# A minibinder against a DUF6497 family protein

The surface this binder covers is a patch of strands, partly hydrophobic and bordered by loops, on a DUF6497 family protein from Alloyangia pacifica. The binder, a small sheet with a helix, meets it through both side chains and backbone.

Target sequence: MTPGLATAQEESAVAVPSGMPVTFYEALAESATVQRFRFLAPQIGGAAPRSFDEVAADMQHLCDSFALPRVGQSGVIPELIVISFMAEPVDAGVMSPEIRQYFEAYSPRNGACVWEAF

Starting binder: NPLRLEVFRIEREVELSNGESLTVTVMLFYYDYGELRYVEWVGIRVEFRGRVIWEWLSGVNEDFTEDEVEELAEDYVDEVREIADEIYRRNA

Structure prediction before any mutation:
């Protein structure tokens, strides 16, 4: 039996517009006002990595379809939702120059994620 | 305004050992309580020739004065400067 493999695949795979494999990794509640959702996206790394521009719509989609329903269930409405991709698992407190990450931040408004230009 | 998250943003050019440059943007997200700013988290974006090649973010969760927020942002630029050649080599 391989319960770890089945659990990871079953719990974590998420569809995104680009079609690349994306796996949910974890949610971090920084405070009542900022929620982070971390995803594994191996195709942003490797020999022919997808660019930030190619996957920006995927992050928007994940905010709208994955994160928003989950924050709404908590009863605490964050001011920001942060969506991030990492090519491989990385400790958030460690700068790993070899592991590519991307992120975007959104404000939840009227049932949608509004991109915040920083 | 305790429910309003604000951002302090700086942008710096970082020179690589090969003579090229990276653009490093540091974003500190905070609540302003007057004399102190509670910085919740930091985001860093690294670009080469206009393309995002690497980003990083982390919780901070600490109070700073306005001047300390500015110093913290510069400290993050310095951290990136120390690994800039490797970021470039692995990601550009």
């Amino acid at each position: 039996m391989t319960p770890g493999l089945a659990t990871a695949q079953e719990e974590s795979a998420v569809a995104v517009p680009s079609g690349m494999p994306v796996t949910f990794y974890e949610a971090l509640a920084e405070s009542a006002t900022v929620q982070r959702f971390r995803f594994l996206a191996p195709q942003i790394g490797g020999a022919a990595p997808r660019s930030f521009d190619e996957v920006a719509a995927d992050m928007q989609h994940l905010c709208d379809s994955f994160a928003l329903p989950r924050v709404g269930q908590s009863g605490v409405i964050p001011e920001l939702i942060v969506i991030s991709f990492m090519a491989e698992p990385v400790d958030a407190g460690v700068m790993s120059p070899e592991i590519r990450q991307y992120f975007e931040a959104y404000s939840p408004r009227n049932g949608a994620c509004v991109w915040e230009a920083f | 305004n305790p429910l309003r998250l604000e951002v302090f943003r700086i942008e710096r050019e970082v020179e690589l050992s090969n003579g090229e440059s990276l653009t490093v943007t540091v974003m500190l997200f905070y609540y302003d309580y007057g004399e102190l700013r509670y910085v919740e988290w930091v985001g860093i974006r690294v670009e080469f020739r206009g393309r995002v090649i690497w980003e990083w973010l982390s919780g901070v969760n600490e109070d700073f004065t306005e001047d300390e927020v500015e110093e913290l942002a510069e400290d993050y630029v310095d951290e990136v400067r120390e690994i800039a050649d490797e970021i470039y080599r692995r990601n550009a």

Every structure and binding effect described here comes from computer prediction, with no laboratory measurement. Each mutant makes one swap in the binder and is compared with the parent sequence, the best design up to that point.

## The binder's sheet and helix

What happens on changing tryptophan 54 to phenylalanine? This strand residue rests on the target's Met95, Ser96 and Pro97 and hydrogen-bonds to the backbone of Ser96 and Ile99.

Prediction: The modelled interaction gets much weaker. Phenylalanine still touches Ser96 and Pro97 but loses Met95 and both bonds, suggesting that this loop prefers a ring able to donate a hydrogen bond.

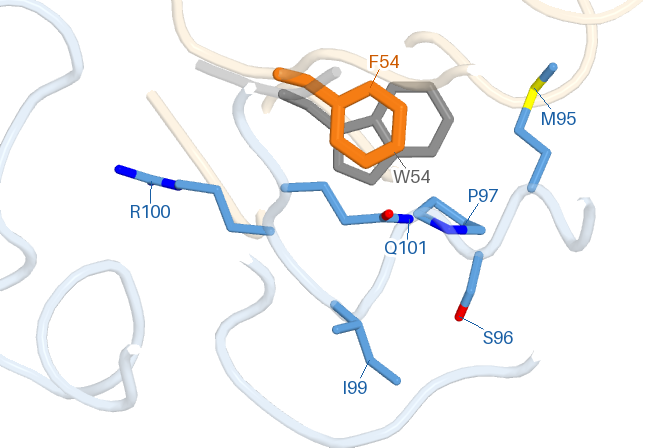
Tryptophan 54 (gray) to phenylalanine (orange), with target residues Met95 through Gln101 in blue, Glu98 excepted. Each close-up shows one of several predicted models, with close polar atoms joined by dashes; the description keeps to bonds found in a majority of the models.

How does the binder's helix take glutamate 79 to proline? The glutamate only grazes the target's Met95.

Prediction: Predicted binding is reduced. Proline sits more closely against Met95, but it lacks the backbone NH a helix needs, so strain is a likely cause.

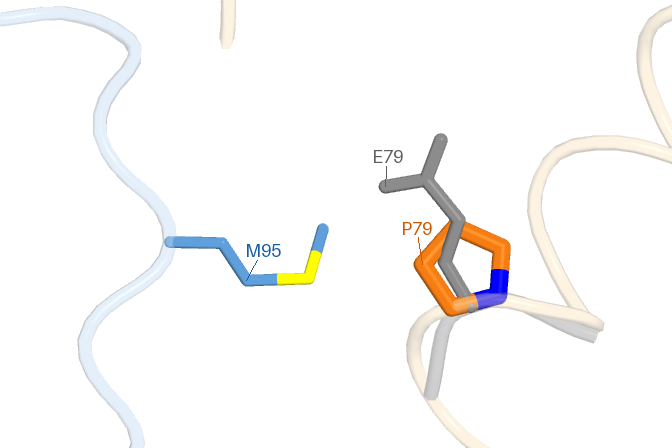
Binder glutamate 79 to proline, beside the target's Met95.

What about arginine 45 to alanine, on a strand where the arginine just brushes the target's Phe52, Phe103 and Glu104?

Prediction: The calculation disfavors it. Alanine makes no lasting target contact. The lost contacts are faint and explain little, though a longer side chain may support the binder's sheet.

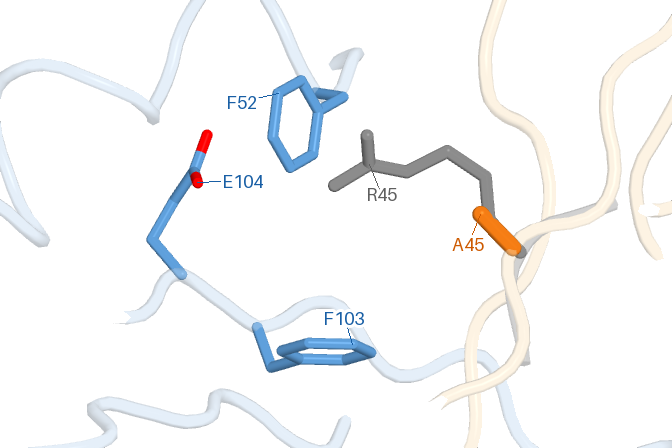
Arginine 45 to alanine, near the target's Phe52, Phe103 and Glu104.

What follows from reversing a charge, glutamate 40 to arginine? This strand residue touches and hydrogen-bonds to the target's Ser31.

Prediction: Predicted binding is far weaker. Arginine still reaches Ser31, but the bond disappears, plausibly because the serine hydroxyl needs an acceptor, which arginine's side chain cannot supply.

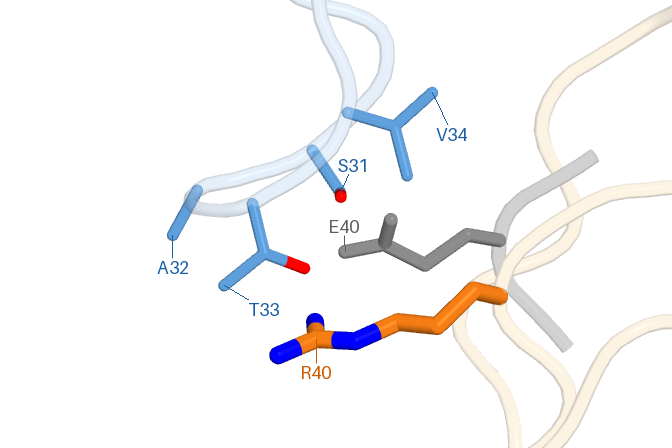
Glutamate 40 to arginine, facing target residues Ser31 through Val34.

## The edges of the target's strands

Where does tyrosine 31 to lysine lead? From its strand, the tyrosine hydrogen-bonds to the target's Thr33.

Prediction: Predicted binding is improved, and this mutant becomes the parent sequence. Lysine trades that bond for a salt bridge with the target's Glu79, and the charge pairing probably drives the gain. The binder's Trp56 also adds a bond to the backbone of target Gly93.

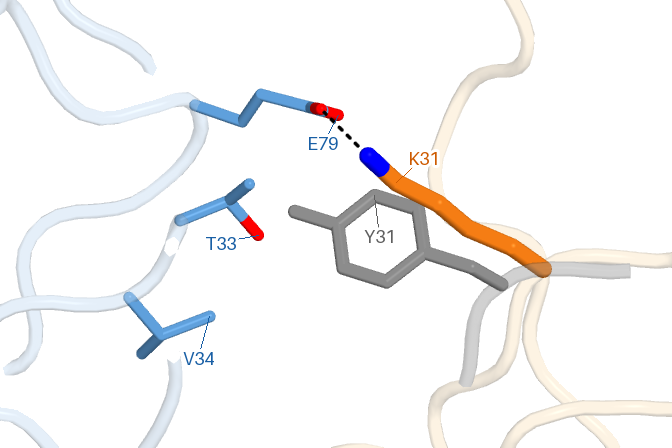
Tyrosine 31 to lysine, with the target's Thr33, Val34 and Glu79.

How does leucine 57 to phenylalanine fare? This strand leucine lies against the target's Arg36, Val82 and Phe103.

Prediction: The modelled interaction gets weaker. The new residue keeps those partners, reaches the target's Glu30 and bonds to Arg36 through its backbone. The added contacts do not explain the loss; perhaps the rigid ring fits less comfortably.

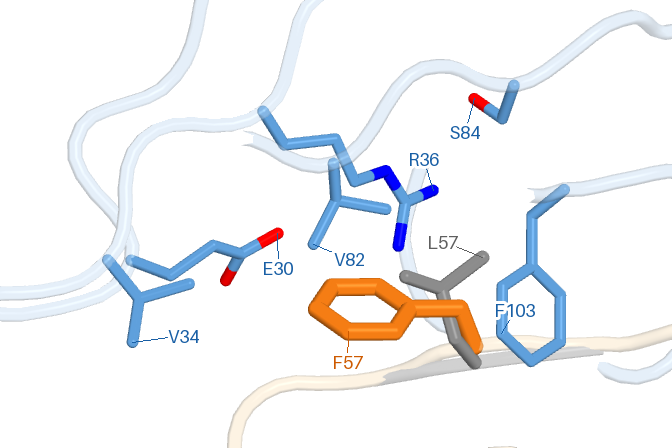
Leucine 57 to phenylalanine, among the target's Glu30, Arg36, Val82 and Phe103.

What comes of glutamate 86 to glycine, removing a helix side chain that leans on the target's Pro97?

Prediction: Predicted binding is essentially unchanged, and glutamate stays. Glycine hardly reaches Pro97, so that contact seems to contribute little.

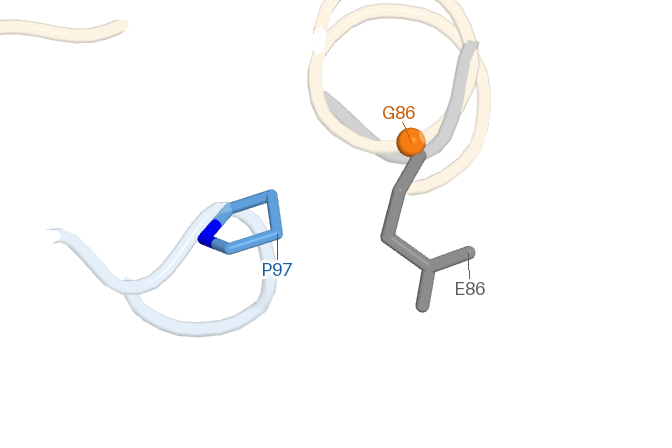
Glutamate 86 to glycine, next to the target's Pro97.

## The strand pairing and its flanks

What does glutamate 55 to isoleucine do? This strand residue pairs backbone to backbone with the target's Gln101, touches Tyr102 and Phe103, and bonds to the Phe103 backbone.

Prediction: This swap is strongly disfavored by the calculation. Isoleucine contacts all three and still bonds to Gln101, but the backbone pairing and the Phe103 bond are gone. Its branched side chain may crowd the two strands.

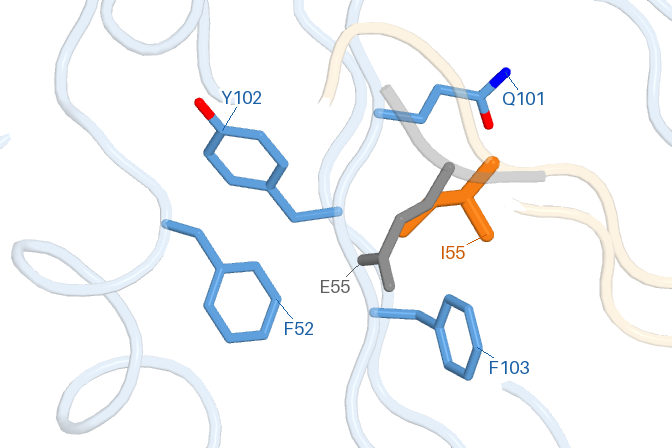
Glutamate 55 to isoleucine, with the target's Phe52, Gln101, Tyr102 and Phe103.

And asparagine 91 to leucine, at the end of the helix? Asparagine hydrogen-bonds to the target's Pro97 backbone and, through both side chain and backbone, to Arg100.

Prediction: Predicted binding is stronger, so Leu91 joins Lys31 in the parent sequence. Leucine keeps only the backbone bond and settles against Arg100. Nonpolar contact along the arginine's long stem may be worth more than the lost bonds.

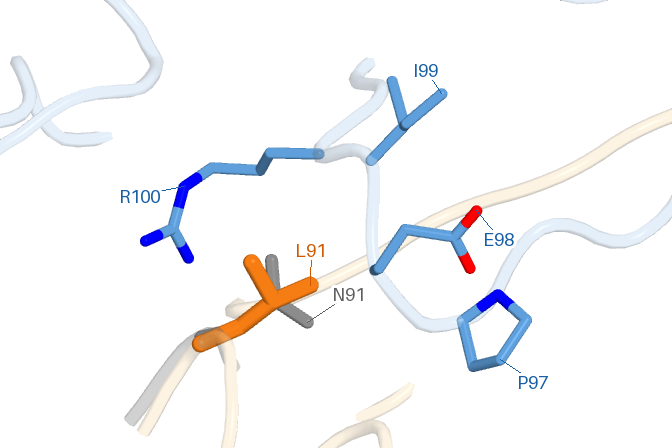
Asparagine 91 to leucine, beside target residues Pro97 through Arg100.

How does arginine 45 to lysine compare? In this parent sequence the arginine only skims the target's Phe52.

Prediction: The modelled interaction holds about level, and arginine remains. Lysine, like alanine, finds no stable target partner, so their different outcomes may reflect side-chain length within the binder.

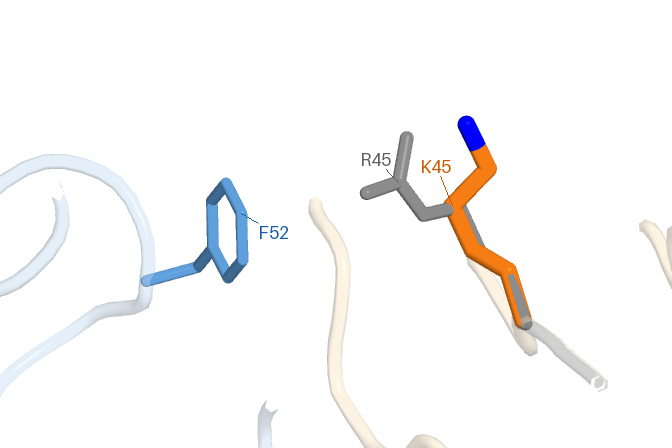
Arginine 45 to lysine, near the target's Phe52.

What is the effect of asparagine 61 to phenylalanine? This strand residue bonds to the backbone of the target's Glu30 and touches Ser31.

Prediction: Predicted binding is reduced. The ring lies on Glu30 without the bond, and the binder's Gly59 loses its own bond to that residue. This polar loop appears to prefer hydrogen bonding to bulk.

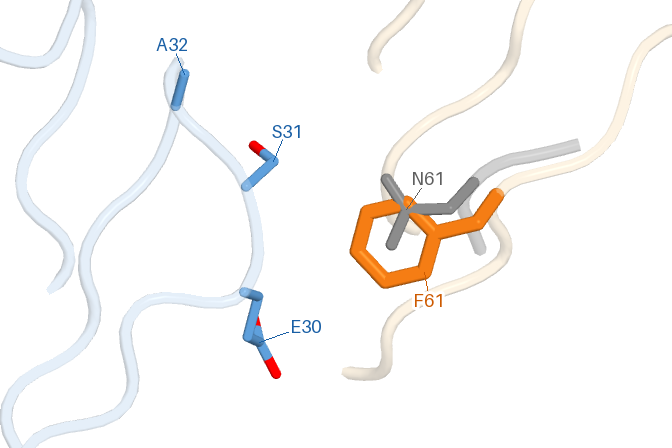
Asparagine 61 to phenylalanine, with the target's Glu30, Ser31 and Ala32.

What about glutamate 55 to glycine? The glutamate still pairs with the target's Gln101, touches Tyr102 and Phe103, and bonds to the Phe103 backbone.

Prediction: The calculation favors this mutant, which becomes the parent sequence. Glycine keeps only the backbone pairing, while the binder's Leu5 gains a backbone bond to target Glu79 and its Phe29 reaches target Leu80. Taken with isoleucine, this suggests that the pairing matters most and that extra room lets the binder settle.

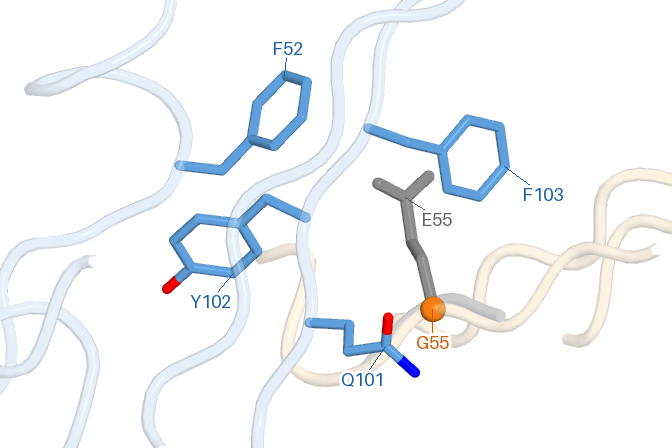
Glutamate 55 to glycine, opposite the target's Phe52, Gln101, Tyr102 and Phe103.

## The loops around the site

How does leucine 5 to histidine play out? This loop residue touches the target's Glu79 and bonds to it through the backbone.

Prediction: Predicted binding is about the same, so leucine stays. Histidine bonds to the target's Thr33 and Glu79, but the binder's Trp41 loses target Leu80, and the changes may cancel.

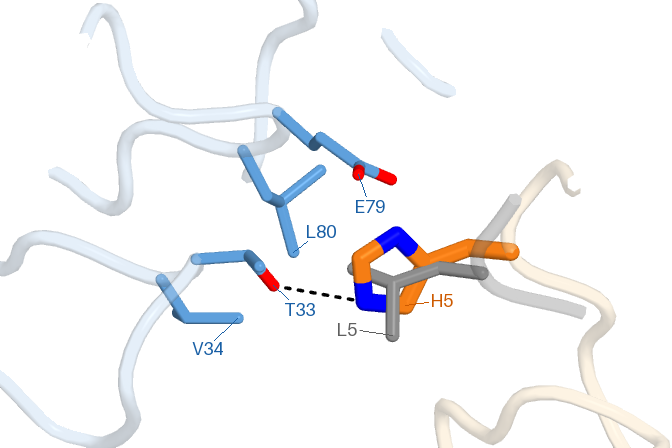
Leucine 5 to histidine, with the target's Thr33, Val34, Glu79 and Leu80.

What if we go larger, leucine 91 to phenylalanine? Leucine lies along the target's Arg100 and bonds to it through the backbone.

Prediction: The calculation shows no clear preference, and leucine is kept. The ring touches the target's Glu98 and Arg100 but gives up the bond. Either nonpolar side chain seems able to cover the arginine.

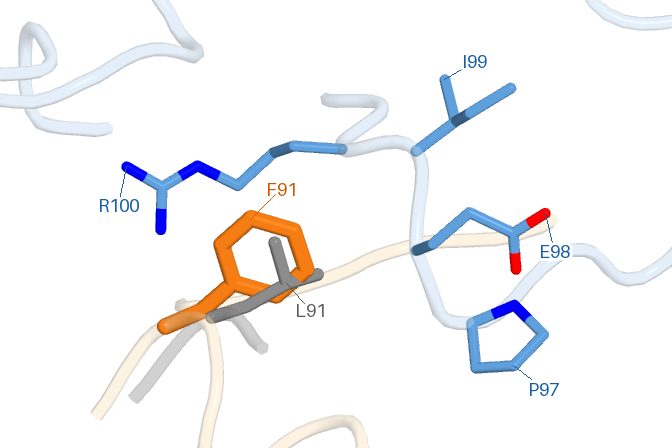
Leucine 91 to phenylalanine, beside the target's Glu98 and Arg100.

What happens with the binder's glutamate 79 to valine, now that the glutamate rests on the target's Met95?

Prediction: The modelled interaction barely moves, and the swap is dropped. Valine keeps the contact, suggesting that the charge is dispensable and that proline's trouble lies in the backbone.

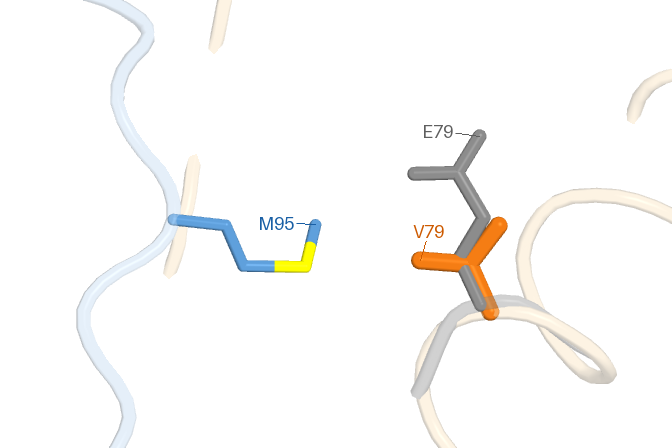
Binder glutamate 79 to valine, against the target's Met95.

How about arginine 45 to leucine? Arginine now bonds to the backbone of the target's Phe118.

Prediction: Predicted binding is effectively unchanged, and arginine stays. Leucine exchanges the bond for contact with the target's Phe103. Across the swaps here, some length appears more useful than charge.

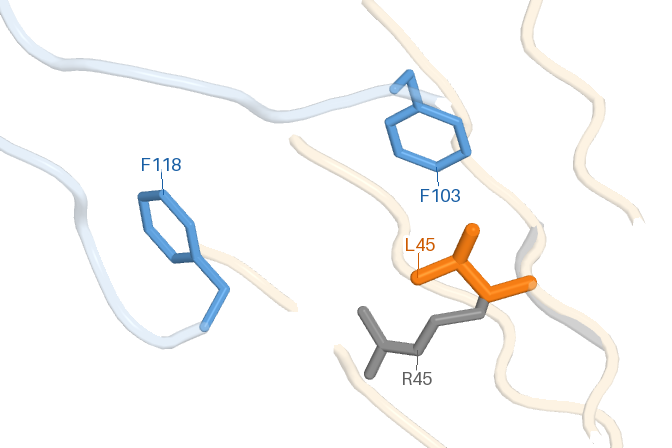
Arginine 45 to leucine, with the target's Phe103 and Phe118.

What does tryptophan 54 to tyrosine bring? Tryptophan now contacts the target's Met95 and Ser96 and bonds to the Ser96 and Ile99 backbones.

Prediction: The two are about equally favored, and tryptophan remains. Tyrosine loses the Ile99 bond but keeps the rest and touches Pro97. Its hydroxyl may supply the donor that phenylalanine lacks, although the two mutants have different parent sequences.

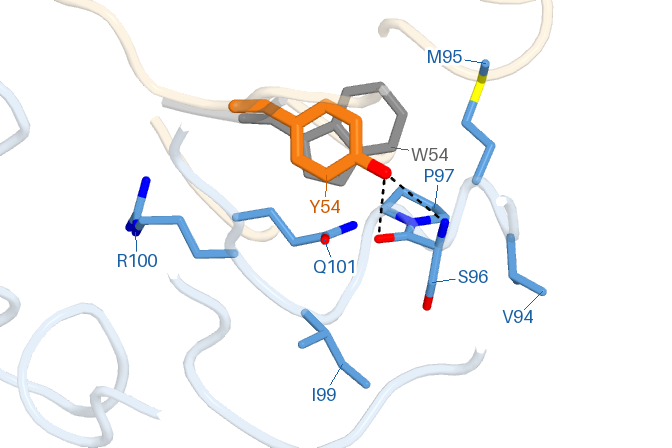
Tryptophan 54 to tyrosine, along the target's Met95, Ser96, Pro97 and Ile99.

Where does glutamate 86 to isoleucine leave us, given that the glutamate leans on the target's Pro97?

Prediction: Predicted binding stays much as it is, and the swap is not kept. Isoleucine also touches Pro97. As with glycine, the side chain here seems to matter little.

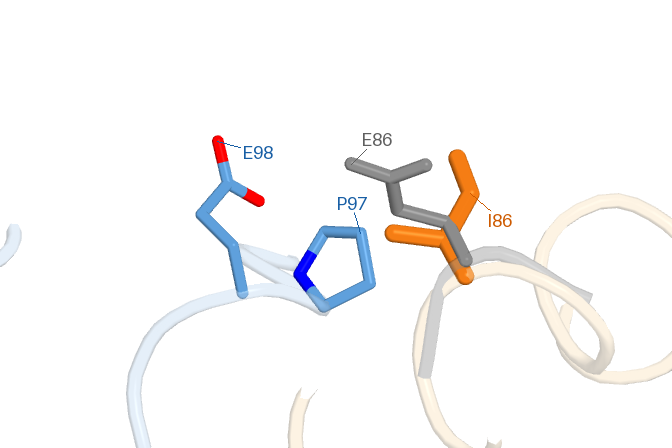
Glutamate 86 to isoleucine, near the target's Pro97 and Glu98.

And leucine 5 to valine, shortening a residue that touches the target's Glu79 and bonds to it through the backbone?

Prediction: The modelled interaction is little changed, and leucine stays. Valine loses the bond and scarcely reaches Glu79, which, alongside histidine, suggests a tolerant position.

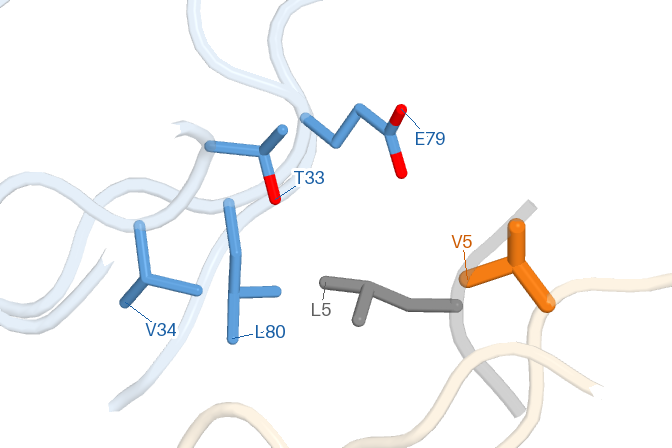
Leucine 5 to valine, with the target's Thr33, Val34, Glu79 and Leu80.

## The interface as a whole

The best design carries tyrosine 31 to lysine, asparagine 91 to leucine and glutamate 55 to glycine. Its predicted binding is far stronger than the starting binder's, and its interface is modelled with confidence.

Final binder: NPLRLEVFRIEREVELSNGESLTVTVMLFYKDYGELRYVEWVGIRVEFRGRVIWGWLSGVNEDFTEDEVEELAEDYVDEVREIADEIYRRLA

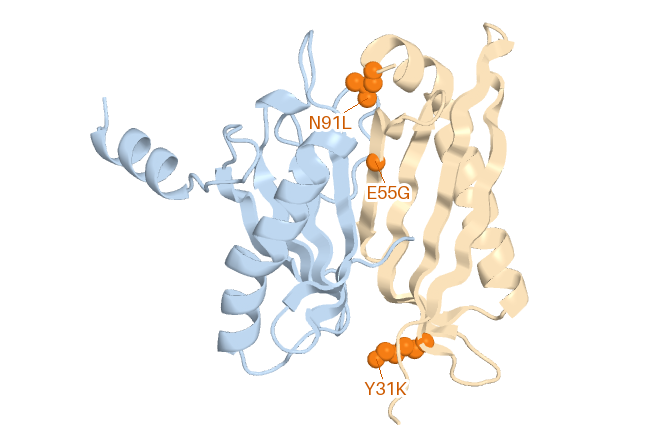
The final complex, with the target pale blue, the binder pale orange and the changed side chains as orange spheres.

What does this target want? The predictions favor a binder strand paired with the target's Gln101, with glycine at position 55 and a hydrogen-bonding aromatic, tryptophan or tyrosine, at 54. They favor lysine at 31 opposite the target's Glu79, a sizeable nonpolar residue at 91 against its Arg100, and leucine at 57. The target's Glu30 and Ser31 appear best served by the binder's polar Asn61 and Glu40.

The binder's Trp41 covers the target's hydrophobic strands, and its Met27 and Phe29 cover Phe118, though no mutant tests them. Binder positions 5 and 86 look permissive.

The calculation disfavors isoleucine at 55, arginine at 40, alanine at 45, proline at 79 in the helix, and phenylalanine at 54, 57 or 61. Overall, the predictions favor preserving the backbone pairing and the key polar bonds over simply adding contacts.